# A helical minibinder against a bacterial four helix bundle

The starting design is a 63-residue minibinder whose three helices and connecting loops lie against a four helix bundle protein from Pseudomonadota.

Target: MTDATLEQFDRAMRGIYDAALRLNPPYRANLFLRMVNEHGGKEAANRLLATRNPSEGFTQLFLRGLENLCLSVEYLVLQKPWRDLFTAEQLAVARKRLIDVQCPLPADDQA

Starting design: ESEEKRNLKKMPRRIRRILKRFVKQAIRKRRQNPGEYGDPNGAQMAAALAVLEELEKMEAAEQ

Predicted structure:
């Protein structure tokens, strides 16, 4: 993986925070943003995918309608080029969390 | 009725049960770690409790 790809992923992760603010009602994912600021996007995603259960951010997106899970970290990491940054085990975690709540997977993951 | 309540009504019962587990976990974590989440006026906790109450009402109505 390259520094440019990691920088782009960092921006994509920060974009989730901005998108959550536009939800109804807005979700202020302050703990998520702090994690990205402190560790960078890649390591924040590593930490979020290492937990036994989805984060509260996943739940808050879900509460606002199943379609909003397309904004989740789980959905993001399954897409190209981001999927190349993660292990098969990490991607399997993300996939399972989305399947468990019947969220459609990104097209890039269905190949 | 609120947008949030309408969203809950659209969900299949099985999915609402999964959501209930997640909401209960979020409430438990916030109670166990009270400074960590930056909820200065308790608005996020109050919203979570309201969602849980609604889910419990829907579950009771299904029995």

The binder's second helix supplies much of the interface, running from I15 beside target V101 and Q102, through L19 on target F62 and L63, to R30 at target E56. The first helix reaches target R64, and the third rests on target L63. All structures and binding outcomes here come from computational prediction rather than measurement.

## The first and second helices

The first mutant, N7L, replaces a helix 1 asparagine that hydrogen bonds to the backbone of target R64. It scores below the starting design and has no reliable placement on the target. Leucine's side chain cannot make that bond and apparently offers too little in return.

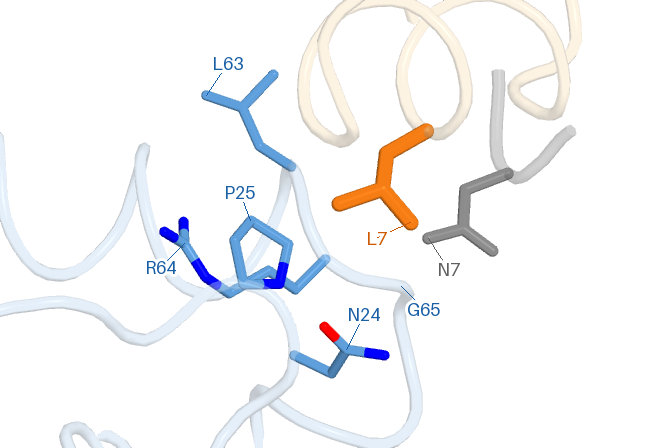
Binder N7L near target L63, R64 and G65, with the old side chain gray, the new one orange and target residues blue. Throughout, dashed lines are the polar contacts of just the one model drawn; a bond that most other predictions lack is treated as absent in the text.

I15E puts an acid in helix 2, where isoleucine lies against target F62, V101 and Q102. The change is predicted to weaken binding. The binder's position becomes uncertain, perhaps because a negative charge suits neither the nonpolar contacts nor nearby target D100.

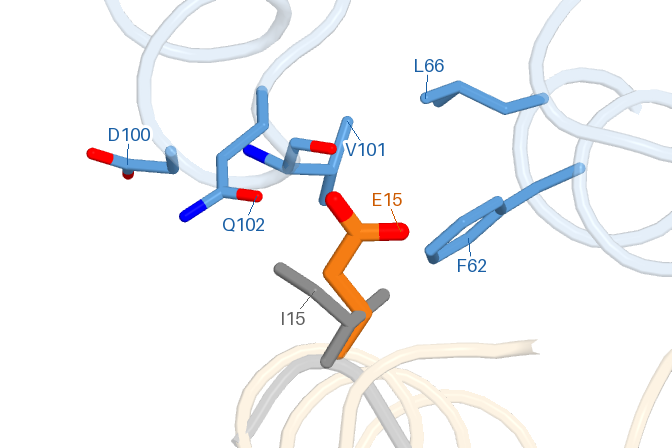
I15E, overlaid on the earlier pose, near target F62, D100, V101 and Q102.

L19Y alters a helix 2 leucine resting on target F62 and L63, while E36N alters a loop residue grazing target L31 and R34. Together they come out behind in the prediction, with no dependable binding mode. Tyrosine may be too bulky here, although the two effects cannot be separated.

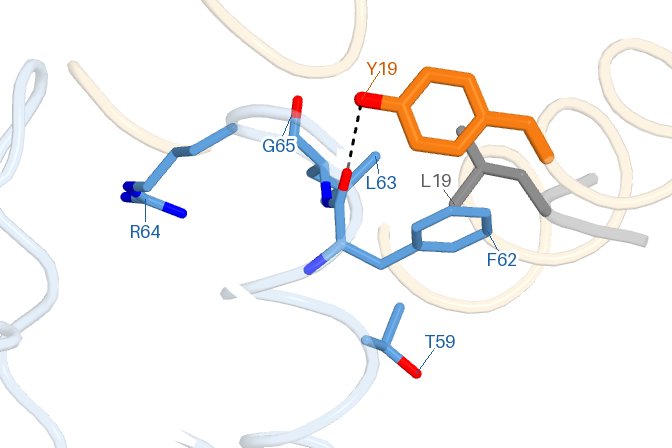
L19Y beside target T59, F62 and L63.

In helix 2, I18H changes a residue that only brushes target D100 and V101. It is predicted to be harmful and leaves the docking unresolved. Such slight contacts do not explain the loss.

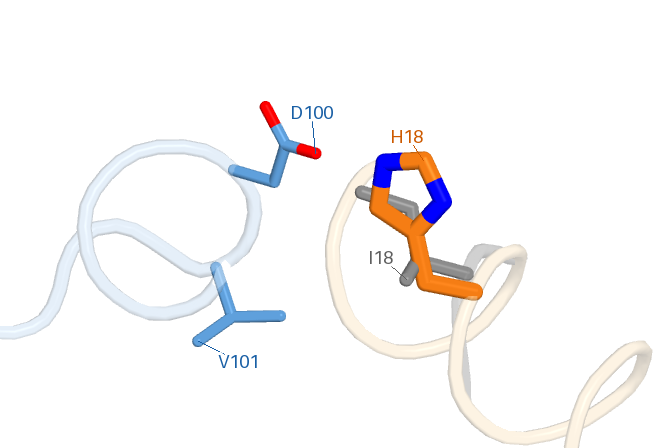
I18H, overlaid on the earlier pose, beside target D100 and V101.

L8V shortens a helix 1 side chain at the edge of target L63. This is predicted to be harmless, ranking about level with the start, and is not kept. Valine makes the same glancing contact, and binder E4 now meets target P25. Little seems to depend on leucine's extra length.

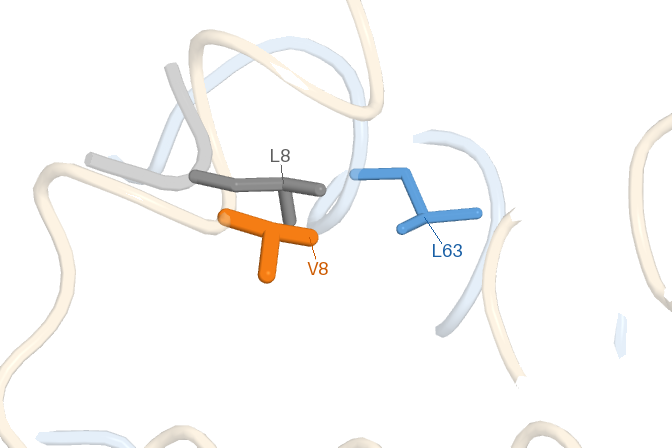
L8V next to target L63.

R30K exchanges the helix 2 arginine that forms a salt bridge with target E56 for another positive residue. The mutant scores below the start and cannot be placed with confidence. Charge alone seems insufficient: arginine reaches farther and can offer a carboxylate paired hydrogen bonds.

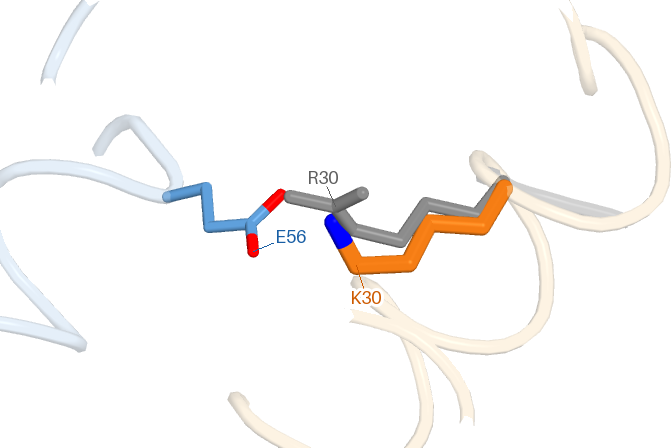
R30K, overlaid on the earlier pose, with target E56.

N7W trades the hydrogen bond to the backbone of target R64 for a large aromatic ring. It comes out far ahead in the prediction and becomes the best design so far. The tryptophan lies against target L63 and G65, and its broad face probably buries enough surface to repay the lost bond. Elsewhere, binder F22, V23 and Y37 gain contacts with target F58, L63 and E56, respectively, while binder I15, Q25 and A26 lose theirs with target F62, N53 and E56.

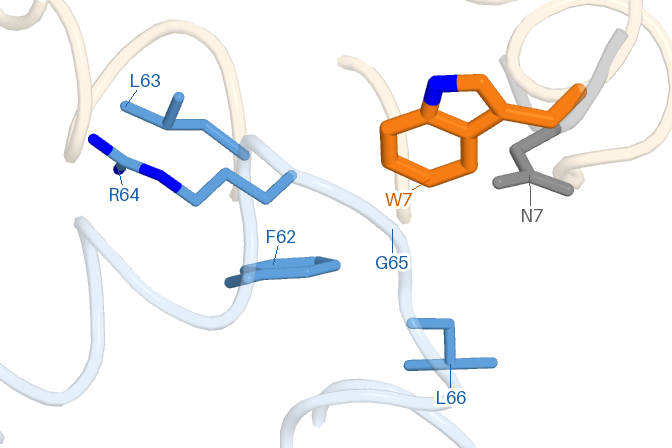
N7W near target L63, R64 and G65, with the old binder overlaid on the new pose.

## Around target V101, G65 and E56

With W7 in place, I15W enlarges the residue touching target V101 and Q102, and E36L removes a charge skimming target L31. The pair is predicted to be very damaging, and no clear arrangement emerges. Crowding at binder position 15 is plausible, but neither change is tested alone.

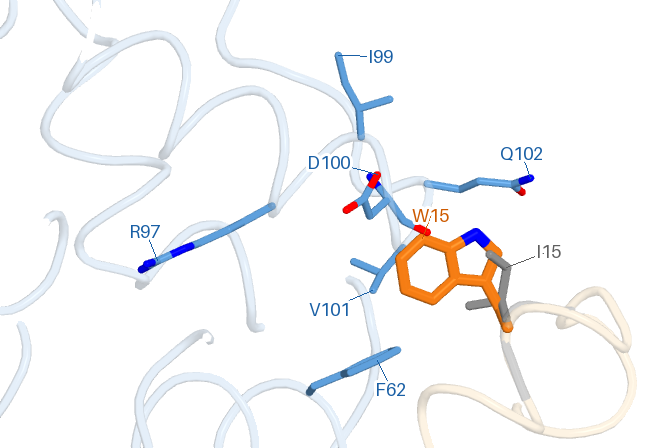
I15W, overlaid on the earlier pose, among target F62, D100, V101 and Q102.

W7I replaces the ring on target L63 and G65 with a smaller, branched side chain. It scores far below the best design so far. The binder has no convincing seat, suggesting that this version leans heavily on the ring's surface.

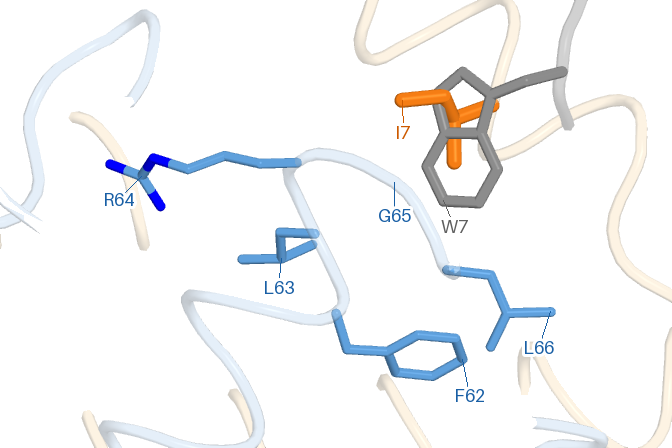
W7I beside target L63, R64 and G65.

R30A removes the side chain that pairs with target E56. The prediction puts it behind. Alanine makes no consistent contact with the target, which, together with the lysine result, suggests a specific role for arginine.

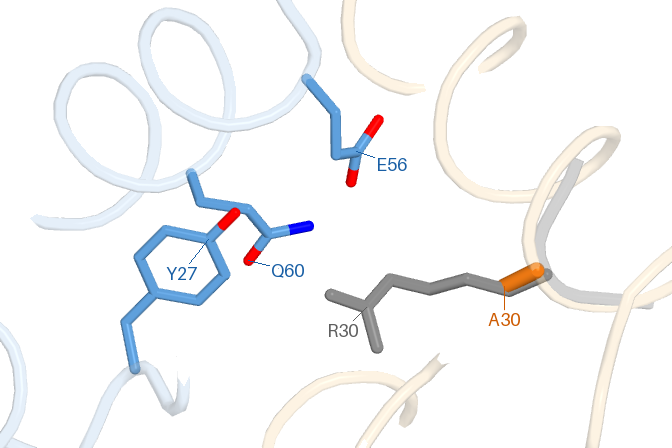
R30A near target Y27, E56 and Q60.

I18H, now in the W7 design, again alters the light contact with target D100 and V101. It is predicted to weaken binding greatly, with no trustworthy pose. A more polar ring may disturb the binder's own packing, though the contacts cannot establish this.

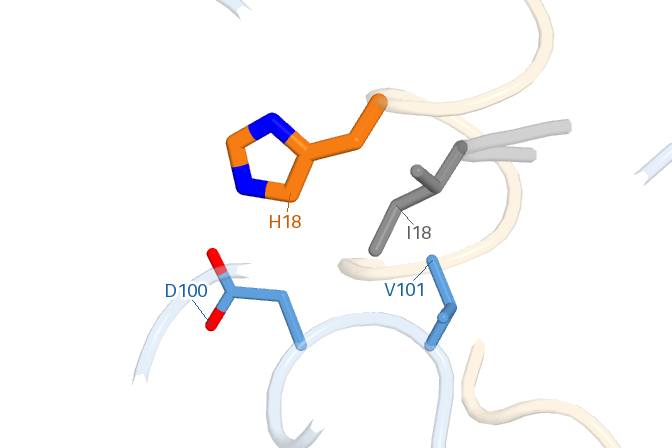
I18H with target D100 and V101.

## The third helix and target L63

The next mutant combines W7I with A47L and A48L in helix 3. Beforehand, the tryptophan covers target L63 and G65, binder A47 meets target P25, and binder A48 just reaches target L63. The combination is predicted to be advantageous, and all three changes are carried forward.

Binder I7 now rests on target R64 and L47 on target L63, while L48 skirts target E56, Q60 and L63. Binder I15 regains target F62, and A26 and R30 press against target E56, while V23 and Y37 give up the contacts they had gained. Because W7I alone does so poorly in the same background, the leucines, singly or together, probably supply the gain by adding nonpolar bulk around target L63.

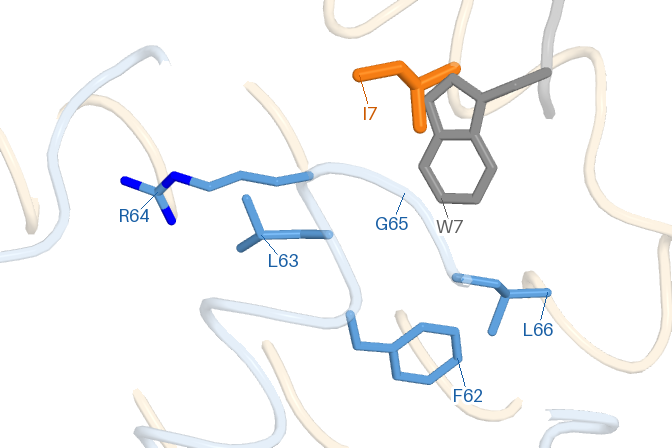
W7I in the triple mutant, near target L63, R64 and G65.

V23N makes a helix 2 residue polar where it grazes target T59 and L63, and V51L enlarges a helix 3 contact with target L63. This mutant falls far behind in the prediction and lacks a well-defined placement. Either an amide beside nonpolar surface or crowding from leucine could be responsible.

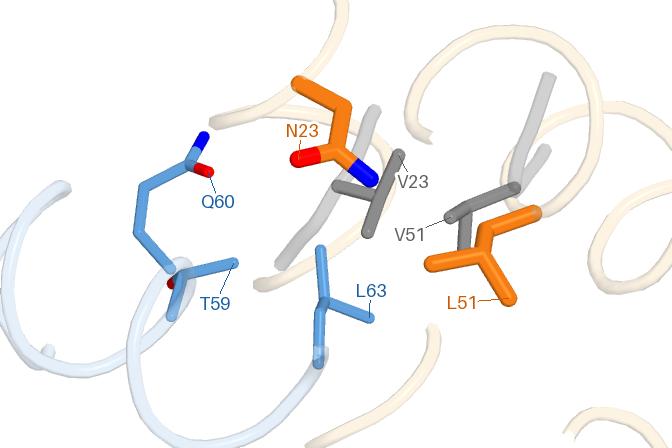
V51L and V23N around target T59, Q60 and L63.

L19R, Y37F and L48K come together. Binder L19 sits on target F62 and L63, loop residue Y37 leans on target L31, and L48 lightly meets target E56, Q60 and L63. The set is predicted to be very harmful, leaving the complex uncertain. Burying arginine against nonpolar side chains is a likely cost, but the other changes may contribute.

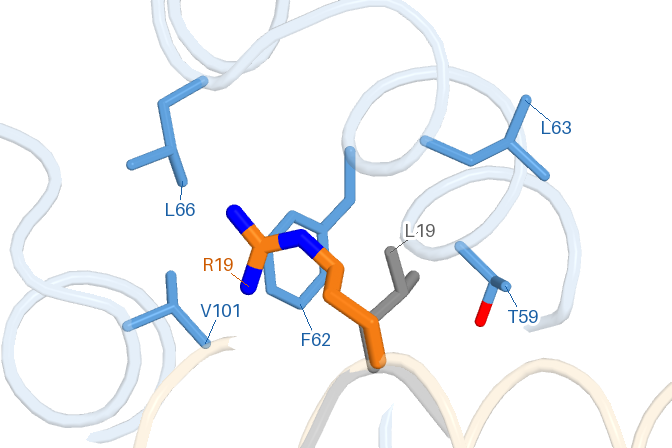
L19R, overlaid on the earlier pose, near target F62, L63 and L66.

## The binder's loops and their neighbors

P12T changes a loop proline just within reach of target Q102, and I15Q changes the isoleucine against target F62, V101 and Q102. The pair is predicted to strengthen binding and becomes the best design so far.

Binder T12 hydrogen bonds to target Q102, while Q15 keeps contact with target F62 and Q102 and bonds to the backbone of target V101. Binder R14 gains a salt bridge with target D100 and contact with Q102, and binder I18 settles on target V101, although binder F22 leaves target F62. Glutamine may fit because it is neutral and donates hydrogen bonds, unlike glutamate, and is slimmer than tryptophan. The credit still belongs to the pair.

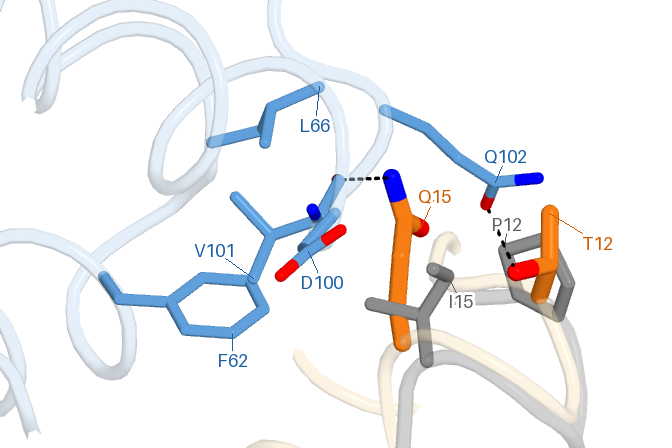
I15Q and P12T near target F62, D100, V101 and Q102.

I7L, T12P and E36M alter, respectively, the contact with target R64, the hydrogen bond to target Q102 and a faint contact with target L31 and R34. The mutant scores below the best design so far. Binder L7 still meets target R64, and M36 lies on target L31, but P12 has no stable partner and R14 loses its hold on target D100 and Q102. Binder Q15 gains a bond to target Q102, and F22 regains target F62. Proline may disrupt the polar network, though its effect is not isolated.

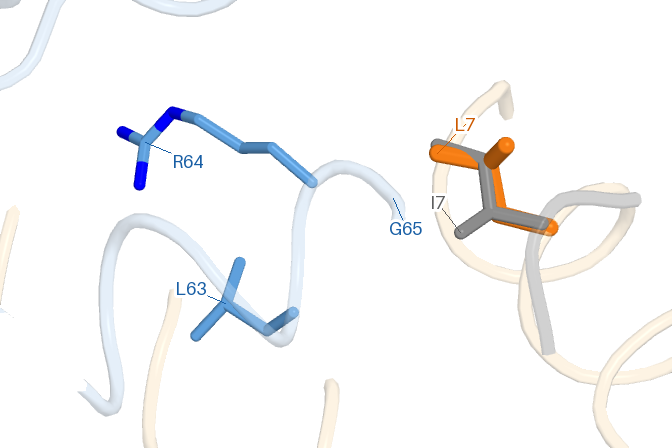
I7L beside target L63, R64 and G65.

E36F places an aromatic ring where glutamate brushes target L31 and R34. It is predicted to be tolerated, ranking about the same, and is not kept. The ring lies on target L31, but binder R14 loses its salt bridge to target D100 and binder Y37 its backbone hydrogen bond to target N30. The gains and losses may cancel.

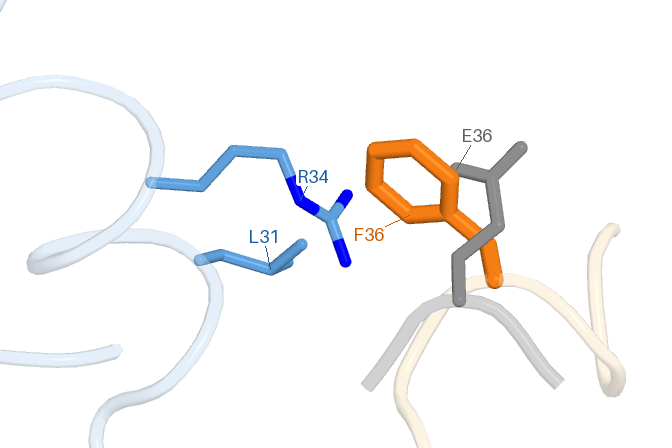
E36F beside target L31 and R34.

## The whole interface

The best design overall carries N7I, P12T, I15Q, A47L and A48L. It comes out far ahead of the start in the prediction, with a confidently modelled interface.

Final design: ESEEKRILKKMTRRQRRILKRFVKQAIRKRRQNPGEYGDPNGAQMALLLAVLEELEKMEAAEQ

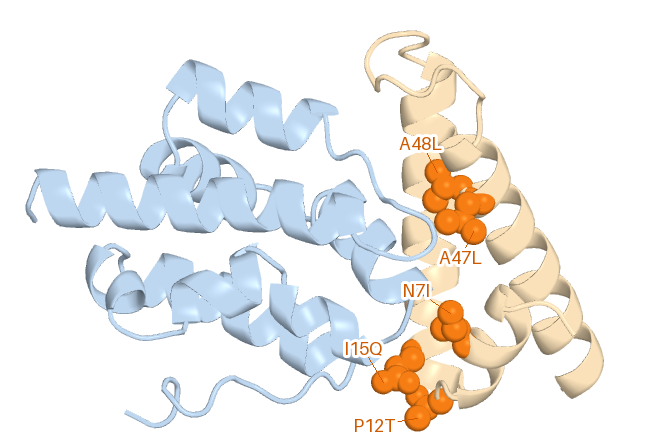
The final complex, with the target pale blue, the binder pale orange and side chains that differ from the start as orange spheres.

The predictions favor nonpolar cover for target F62 and L63, supplied by binder M11, L19, L47 and V51, with F22 on target P54, F58 and T59. At binder position 7, tryptophan is favored when positions 47 and 48 are alanines, while isoleucine serves when they are leucines.

Around that patch, the predictions favor specific polar partners: binder R30 for target E56, and T12, R14 and Q15 for target D100 to Q102, with isoleucine alongside at binder position 18. Binder Y37 and Q44 add packing and backbone hydrogen bonds along target Y27 to L31. Binder positions 8 and 36 appear more permissive.

The single changes to avoid are an acid at binder position 15, histidine at 18, lysine or alanine at 30, and an aliphatic residue at 7 without the larger helix 3 side chains. Combined changes also argue, less certainly, against tryptophan at 15, tyrosine or arginine at 19, and added polarity at 23 or bulk at 51.